Engineer: This site on the bacterial transposon-encoded protein TnpW is crowded with lysines and arginines, mixed with glutamates, valines and a tyrosine. How does an antibody Fv grip so many long, flexible, charged side chains?

The target sequence is: MPKTRYEVPEIDVKVSGGQKKFVRYKEGVELYSLGRHTFEVIAKEAGAVYRVKRCVLVNTQKVDEYLENFCDGNNPSI

The starting Fv is: VH: QVQLQQSGPRLVRPSQTLSLTCAISGDSISSTSAAWSWIRQSPSRGLEWLGRTYYRSKWLNDYAVSVKSRITVNPDTSRNQFTLQLNSVTPEDTALYYCARTDDDSLEGAFDYWGQGTLVTVSS VL: QSALTQPASVSGSPGQSITISCTGTSSDDVDIDYATWYQQHPDKAPKVLLYYVDFRSSGVSSRFSGSKSGNTASLTISGLQAEDQADYHCSSVDSSDNDVFGGGTKLTVL

Folding the sequences together gives this model.
Amino acid sequence: MPKTRYEVPEIDVKVSGGQKKFVRYKEGVELYSLGRHTFEVIAKEAGAVYRVKRCVLVNTQKVDEYLENFCDGNNPSI
Amino acid sequence: QVQLQQSGPRLVRPSQTLSLTCAISGDSISSTSAAWSWIRQSPSRGLEWLGRTYYRSKWLNDYAVSVKSRITVNPDTSRNQFTLQLNSVTPEDTALYYCARTDDDSLEGAFDYWGQGTLVTVSS
Amino acid sequence: QSALTQPASVSGSPGQSITISCTGTSSDDVDIDYATWYQQHPDKAPKVLLYYVDFRSSGVSSRFSGSKSGNTASLTISGLQAEDQADYHCSSVDSSDNDVFGGGTKLTVL
Repeated sequence: MPKTRYEVPEIDVKVSGGQKKFVRYKEGVELYSLGRHTFEVIAKEAGAVYRVKRCVLVNTQKVDEYLENFCDGNNPSI
Repeated sequence: QVQLQQSGPRLVRPSQTLSLTCAISGDSISSTSAAWSWIRQSPSRGLEWLGRTYYRSKWLNDYAVSVKSRITVNPDTSRNQFTLQLNSVTPEDTALYYCARTDDDSLEGAFDYWGQGTLVTVSS
Repeated sequence: QSALTQPASVSGSPGQSITISCTGTSSDDVDIDYATWYQQHPDKAPKVLLYYVDFRSSGVSSRFSGSKSGNTASLTISGLQAEDQADYHCSSVDSSDNDVFGGGTKLTVL
């Protein structure tokens, strides 16, 4: 049995660790638990896609802000 | 559907310039997710990427080290096509030449569409 | 010479599984995370099967799968069929973001 939660430093690091500001599509699919096509669409709709030569990066802060639009608590027409 | 249609001469004399054209339909050469490459294939060398042109706020090029001193790949936005020029050819440049597209968004640099191929022979 | 090494040929019987390897000759020169696999039938252009190691291109059978270990990517074809007889090419990118290809593998279905 594990000790108390406060005696597991890995949990604190994961919770307190900053999210990467930029991720590649493969990393973003894993991070957001979305399908590859769905994540690509969301990243583009969020205006989060950056292109540096052949490298494609997605700004996670912009994706997070965009996803707030789909929270059920943000549906004023109900 | 994206289609790539190649054209150009099939016989080139040594020391001359090999010139090929790739016409694009179903996509724009200025697509910011795409890049447009030339690749050749021979029995002795297999597949060999030569170079590309692509638009990212400006037109960019990358060229393989093996041909960098002799190659130019140019876009033609008005005709939605791009060209290969390979200067000072030798019989070692005899190959089947392909144009191909990459999609940096969904395919991470994979060549998803290819032209039909043009067999170019360099011979006296 | 090639920055990516493939076996020259492999063979298998219908219904078997086969695996084709693609190994970077130096881990600093090739980013195997961009490993891509192409199938090429005679007199036809290559067709992308897998990209980014294990993502299948649209319309590609689930019989084709990819994996990596260390600096080696692998293409596995399960349930081998006669039409799988073709040349198979791997590709990736080098440290300068140039595309590189392996030497190709001829698959014979017995």

Analyst: All structures and binding effects here come from structure prediction, not laboratory measurement. Numbering is sequential along each chain, and each mutant is compared with the baseline, the best design so far.

Engineer: What does heavy T32S+Y54L+D105P do?

Analyst: It scores below the starting design, which stays the baseline. The mutations span all three heavy CDRs, but neither design docks reliably, so contacts cannot explain the drop.

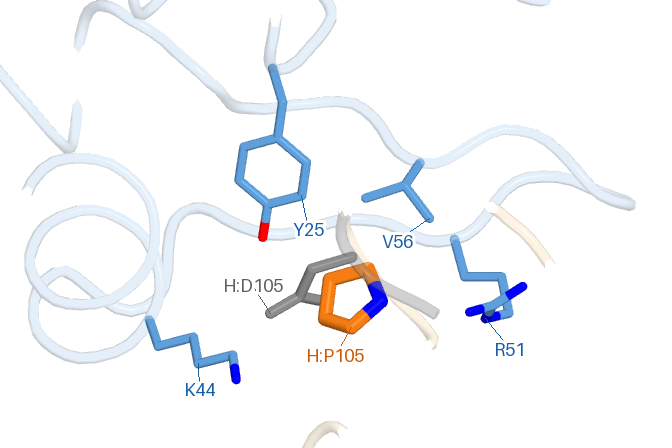
Heavy D105P near target Y25, K44 and R51, with the old side chain gray, the new one orange and the target's residues blue. Each close-up shows one of several predicted models, with close polar atoms joined by dashes; the text goes by what most predictions agree on, which may be fewer bonds.

Engineer: And heavy A35L+D104T+G109S with light F55W?

Analyst: Predicted affinity is higher, and this becomes the baseline. A defined pose appears: heavy L35 rests against target R54, and light W55, in CDR-L2, covers target K26, V29 and R36. Heavy T104 and S109 only graze the site. Nonpolar surface may suit the hydrocarbon stems of these basic residues, though no mutation is isolated.

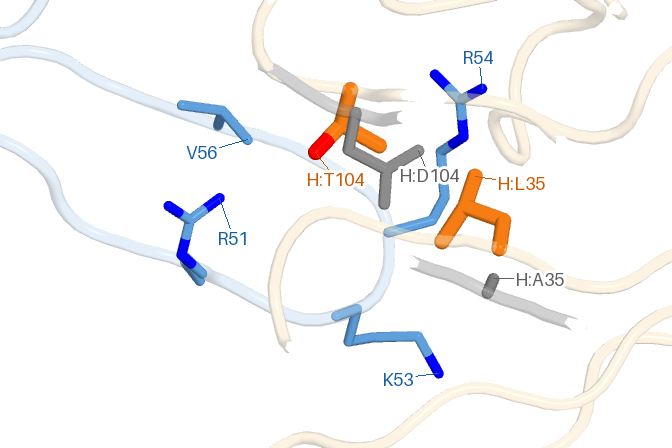
Heavy D104T+A35L beside target R51, K53, R54 and V56.

Engineer: How about heavy Y54A+S109K?

Analyst: It scores far below the baseline, with no dependable pose. Alanine removes the CDR-H2 ring lying against target K53 and R54, while lysine adds a positive charge near that arginine. Either could hurt.

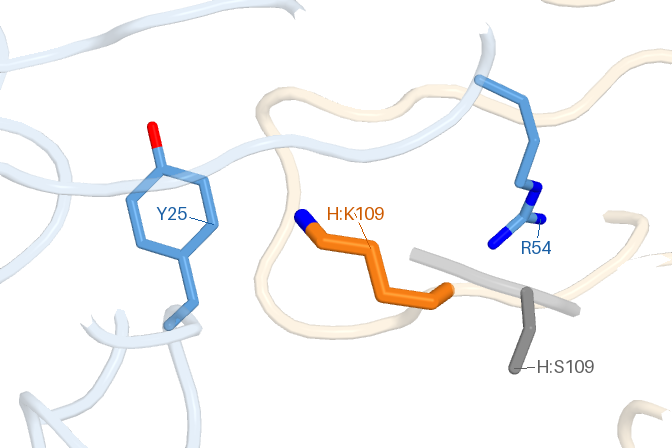
Heavy S109K with target Y25 and R54.

Engineer: What about heavy T102D+D105E with light Y34D+W55A?

Analyst: Predicted affinity is far lower, and the docking becomes uncertain. Light Y34's hydrogen bond to target R24 goes, as does the tryptophan ring, and heavy D105, which pairs with target K44 and R51, is lengthened. Extra negative charge apparently cannot compensate.

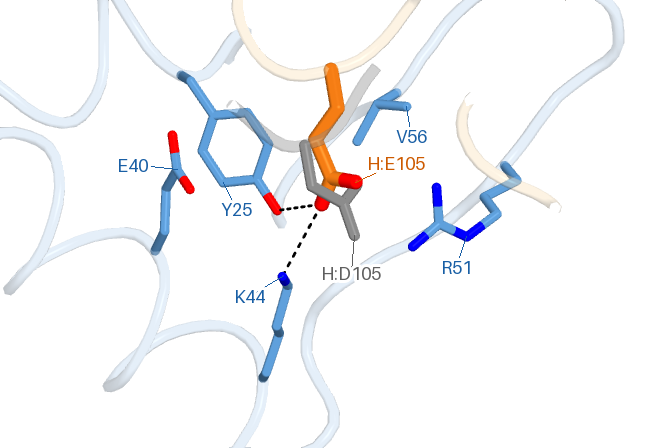
Heavy D105E among target Y25, E40, K44 and R51.

Engineer: And heavy D105P with light W55F?

Analyst: This scores below the baseline and lacks a reliable pose. Proline cannot form the salt bridges to target K44 and R51, and phenylalanine offers the helical residues a smaller face.

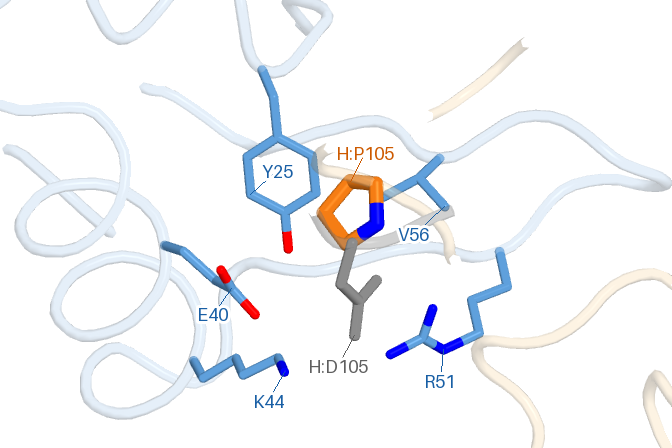
Heavy D105P overlaid on the earlier pose, near target K44 and R51.

Engineer: What happens with heavy S33A+T102L+L107A?

Analyst: It scores above the baseline and replaces it. In CDR-H3, heavy L102 now leans on target R54, while heavy A107 fits against target Y25 and E40, its backbone hydrogen-bonding to the latter. Heavy D105 gains a backbone bond to target K44 and escapes E40's like charge. Heavy position 33 still only brushes target R51. The smaller residue at 107 may let the loop settle closer.

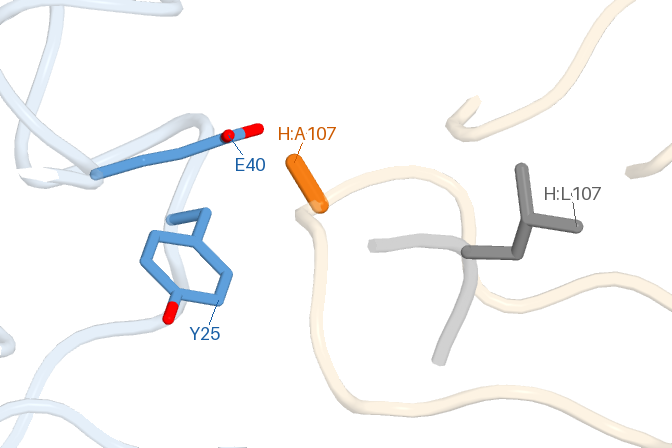
Heavy L107A beside target Y25 and E40.

Engineer: And light D33L+Y51L+Y52K?

Analyst: Predicted affinity is much lower, and no clear pose remains. Light D33's salt bridge to target R24 is removed, and lysine replaces a ring lying against target K26, plausibly causing repulsion. Light Y51, in the framework, has little contact to lose.

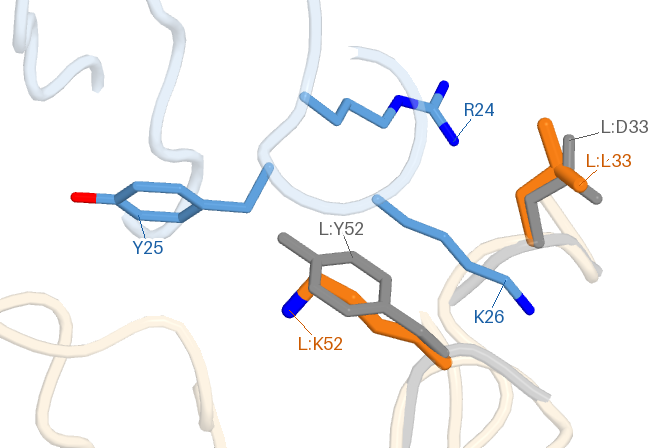
Light Y52K+D33L near target R24, Y25 and K26.

Engineer: How does heavy T32S+A107L with light W55F fare?

Analyst: It scores below the baseline. Heavy L107 still meets target Y25 and E40 but lacks the backbone hydrogen bond, and light F55 touches target Y25 in place of V29. Heavy position 32 stays peripheral, so the reversions are the likelier causes.

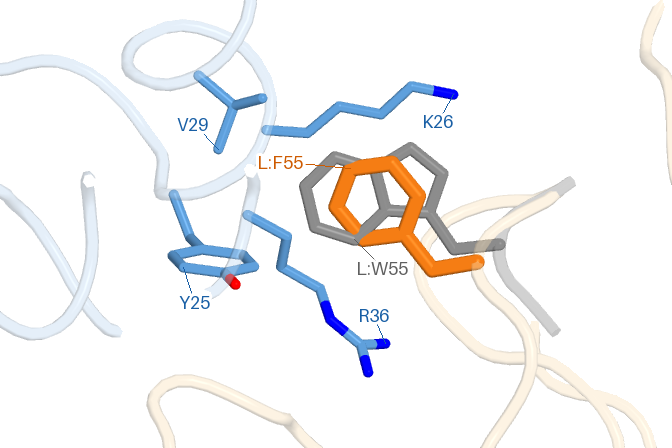
Light W55F with target Y25, K26, V29 and R36.

Engineer: What of heavy T32R+S106N with light R56Y+D99A?

Analyst: Predicted affinity is far lower. Heavy R32 brings like charge toward target R51, and light A99 gives up the CDR-L3 salt bridge to target R54. The pose shifts and heavy L102 leaves target R54, although light Y56 gains a backbone bond to target R36.

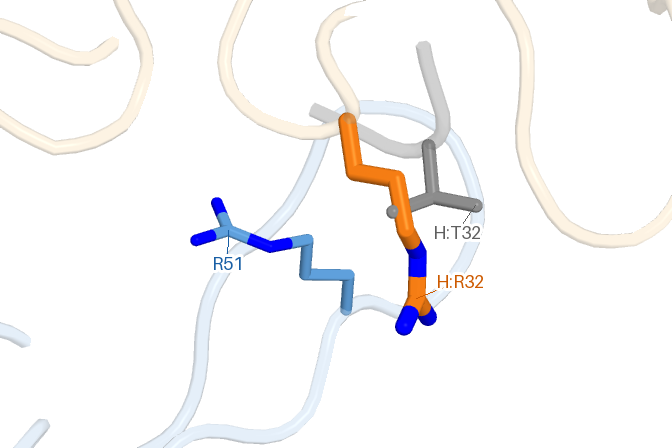
Heavy T32R beside target R51.

Engineer: And heavy I29V+L60Y?

Analyst: It scores about level with the baseline, which stays. Neither position, in CDR-H1 and CDR-H2 respectively, keeps a lasting contact with the target before or after.

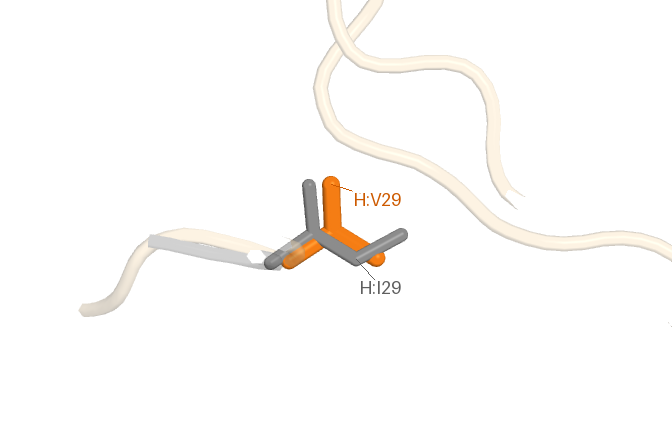
Heavy I29V, with no target residue close enough to draw.

Engineer: What does heavy T104I with light D33Y give?

Analyst: A lower predicted affinity. Isoleucine keeps contact with target V56 but loses threonine's hydrogen bonds to target R51. Tyrosine reaches target E27 but sacrifices the salt bridge to target R24. The added bulk seems a poor trade for those polar pairings.

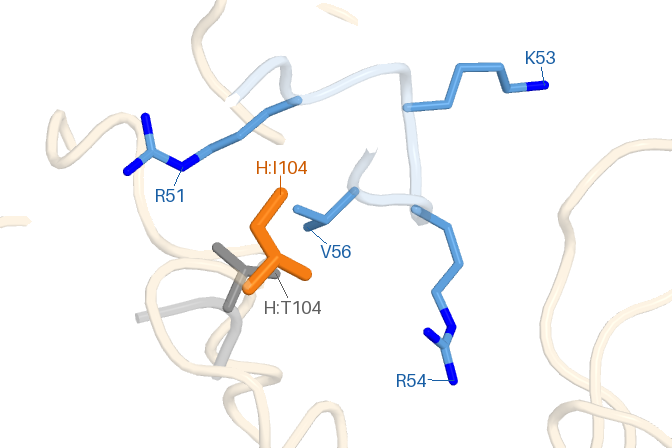
Heavy T104I among target R51, K53, R54 and V56.

Engineer: And heavy R56N with light V53D?

Analyst: This mutant scores above the baseline and is carried forward. Heavy N56, in CDR-H2, hydrogen-bonds to the target backbone at R51, whereas arginine bonds at K53. Light D53 hardly meets target K26, but neighboring light Y52 gains contacts with target R24 and Y25. Salt bridges from heavy D105 to target R51 and light D31 to target R24 disappear. A more negative binder may nevertheless suit this basic site.

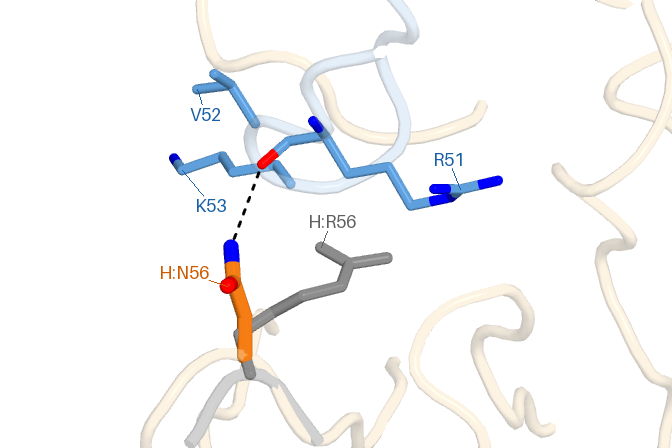
Heavy R56N beside target R51, V52 and K53.

Engineer: How about heavy S106V with light Y52I?

Analyst: It scores far below the baseline. Light Y52 spans target R24, Y25 and K26 and makes hydrogen bonds, whereas isoleucine merely touches the lysine. Heavy V106 presses on target E40, and adjacent heavy A107 loses its backbone bond there.

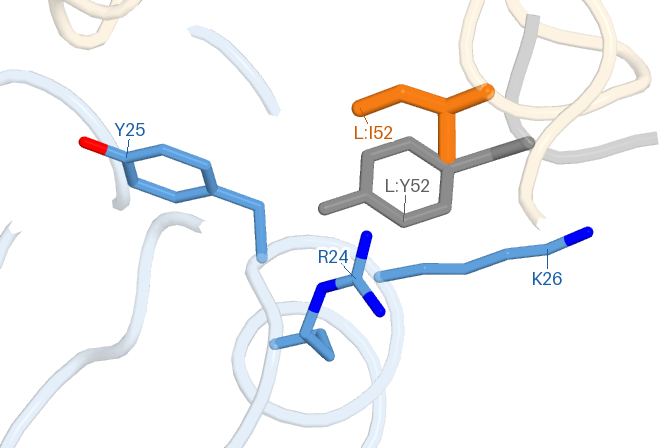
Light Y52I with target R24, Y25 and K26.

Engineer: And heavy R52K+Y54F+S106D with light D97T?

Analyst: Predicted affinity is lower. Heavy K52 and light T97 only skim target R54 and K53, which their predecessors lie against. Heavy F54 keeps its contact with target K53, and heavy D106 finds no salt bridge. A looser hold on the target's loop may be responsible.

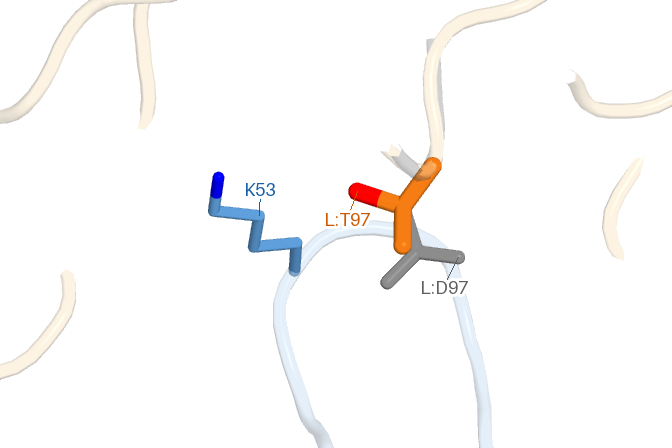
Light D97T beside target K53.

Engineer: What follows from light Y34I+S96A+D99N?

Analyst: A much lower predicted affinity. Light I34 loses target K26, light A96 loses a backbone bond to target K53, and neutral light N99 cannot form the salt bridge to target R54. Light D33's pairing with target R24 also breaks.

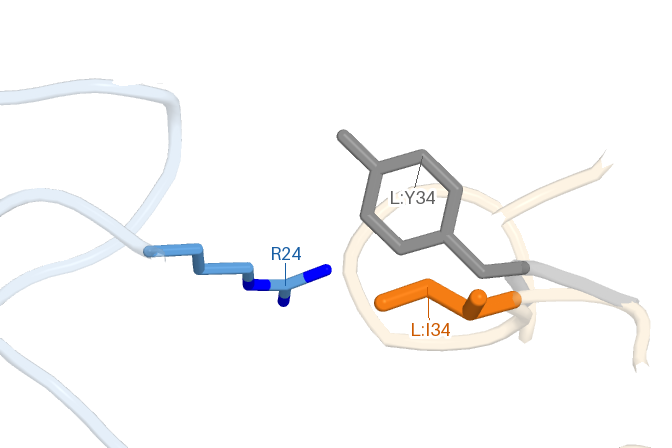
Light Y34I beside target R24.

Engineer: And light Y34D+S96D+D97E?

Analyst: It scores below the baseline. Light D34 gains a salt bridge to target R24 but loses the ring's contact with target K26, and light Y52 loosens its hold. Both CDR-L3 positions keep their contacts with target K53. Charge again seems no substitute for aromatic surface.

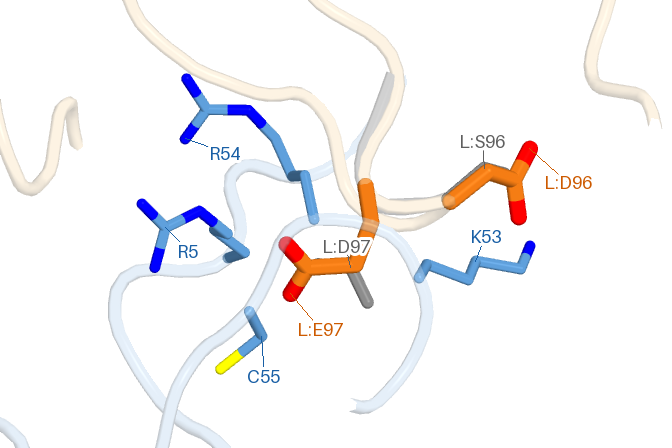
Light D97E+S96D near target R5, K53, R54 and C55.

Engineer: What about heavy T104W+S109Y with light V93Q?

Analyst: Predicted affinity is far lower. All three new residues contact target R54, but heavy position 104 loses its hydrogen bonds to target R51, heavy L102 leaves target R54, and heavy A107 loses its bond to target E40. The large rings may displace CDR-H3.

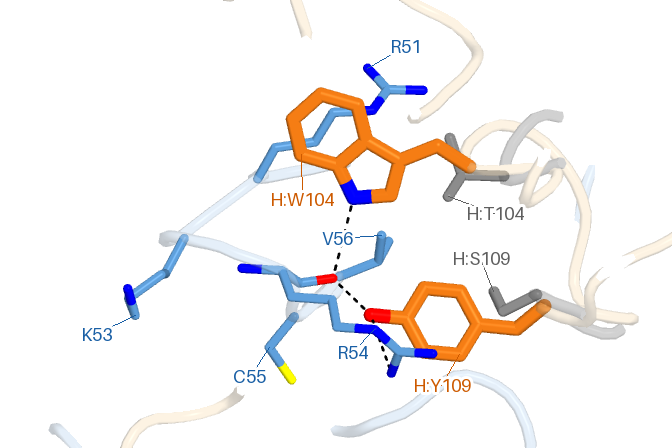
Heavy T104W+S109Y among target R51, R54 and V56.

Engineer: Which design is best overall?

Analyst: The one carrying heavy S33A+A35L+R56N+T102L+D104T+L107A+G109S and light V53D+F55W. It scores far above the start, with a confidently modelled interface.

Its sequence is: VH: QVQLQQSGPRLVRPSQTLSLTCAISGDSISSTAALWSWIRQSPSRGLEWLGRTYYNSKWLNDYAVSVKSRITVNPDTSRNQFTLQLNSVTPEDTALYYCARLDTDSAESAFDYWGQGTLVTVSS VL: QSALTQPASVSGSPGQSITISCTGTSSDDVDIDYATWYQQHPDKAPKVLLYYDDWRSSGVSSRFSGSKSGNTASLTISGLQAEDQADYHCSSVDSSDNDVFGGGTKLTVL

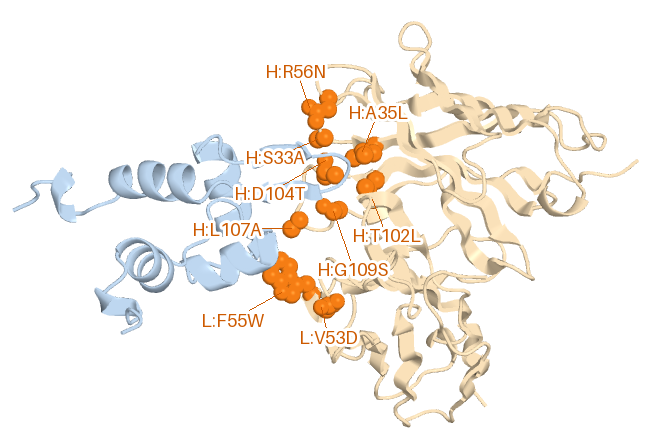
The final complex, with the target pale blue, the binder pale orange and side chains that differ from the start as orange spheres.

Engineer: So what does this target want from a binder?

Analyst: The predictions favor pairing its positive charges while covering the side chains that bear them. Aspartates at light 33, 54 and 99 meet target R24, K26 and R54 respectively, and those at heavy 62 and 105 meet target K53 and K44. Aromatics at light 34, 52 and 55 surround target K26, and leucines at heavy 35 and 102 lie against target R54.

In CDR-H3, they favor compact residues that allow hydrogen bonding: heavy T104, A107 and S109. They disfavor bulk there, new positive charge near the target's basic residues, loss of paired aspartates, and trading the light chain's rings for acids or smaller side chains. Because the mutations come in groups, each single-position preference remains an inference.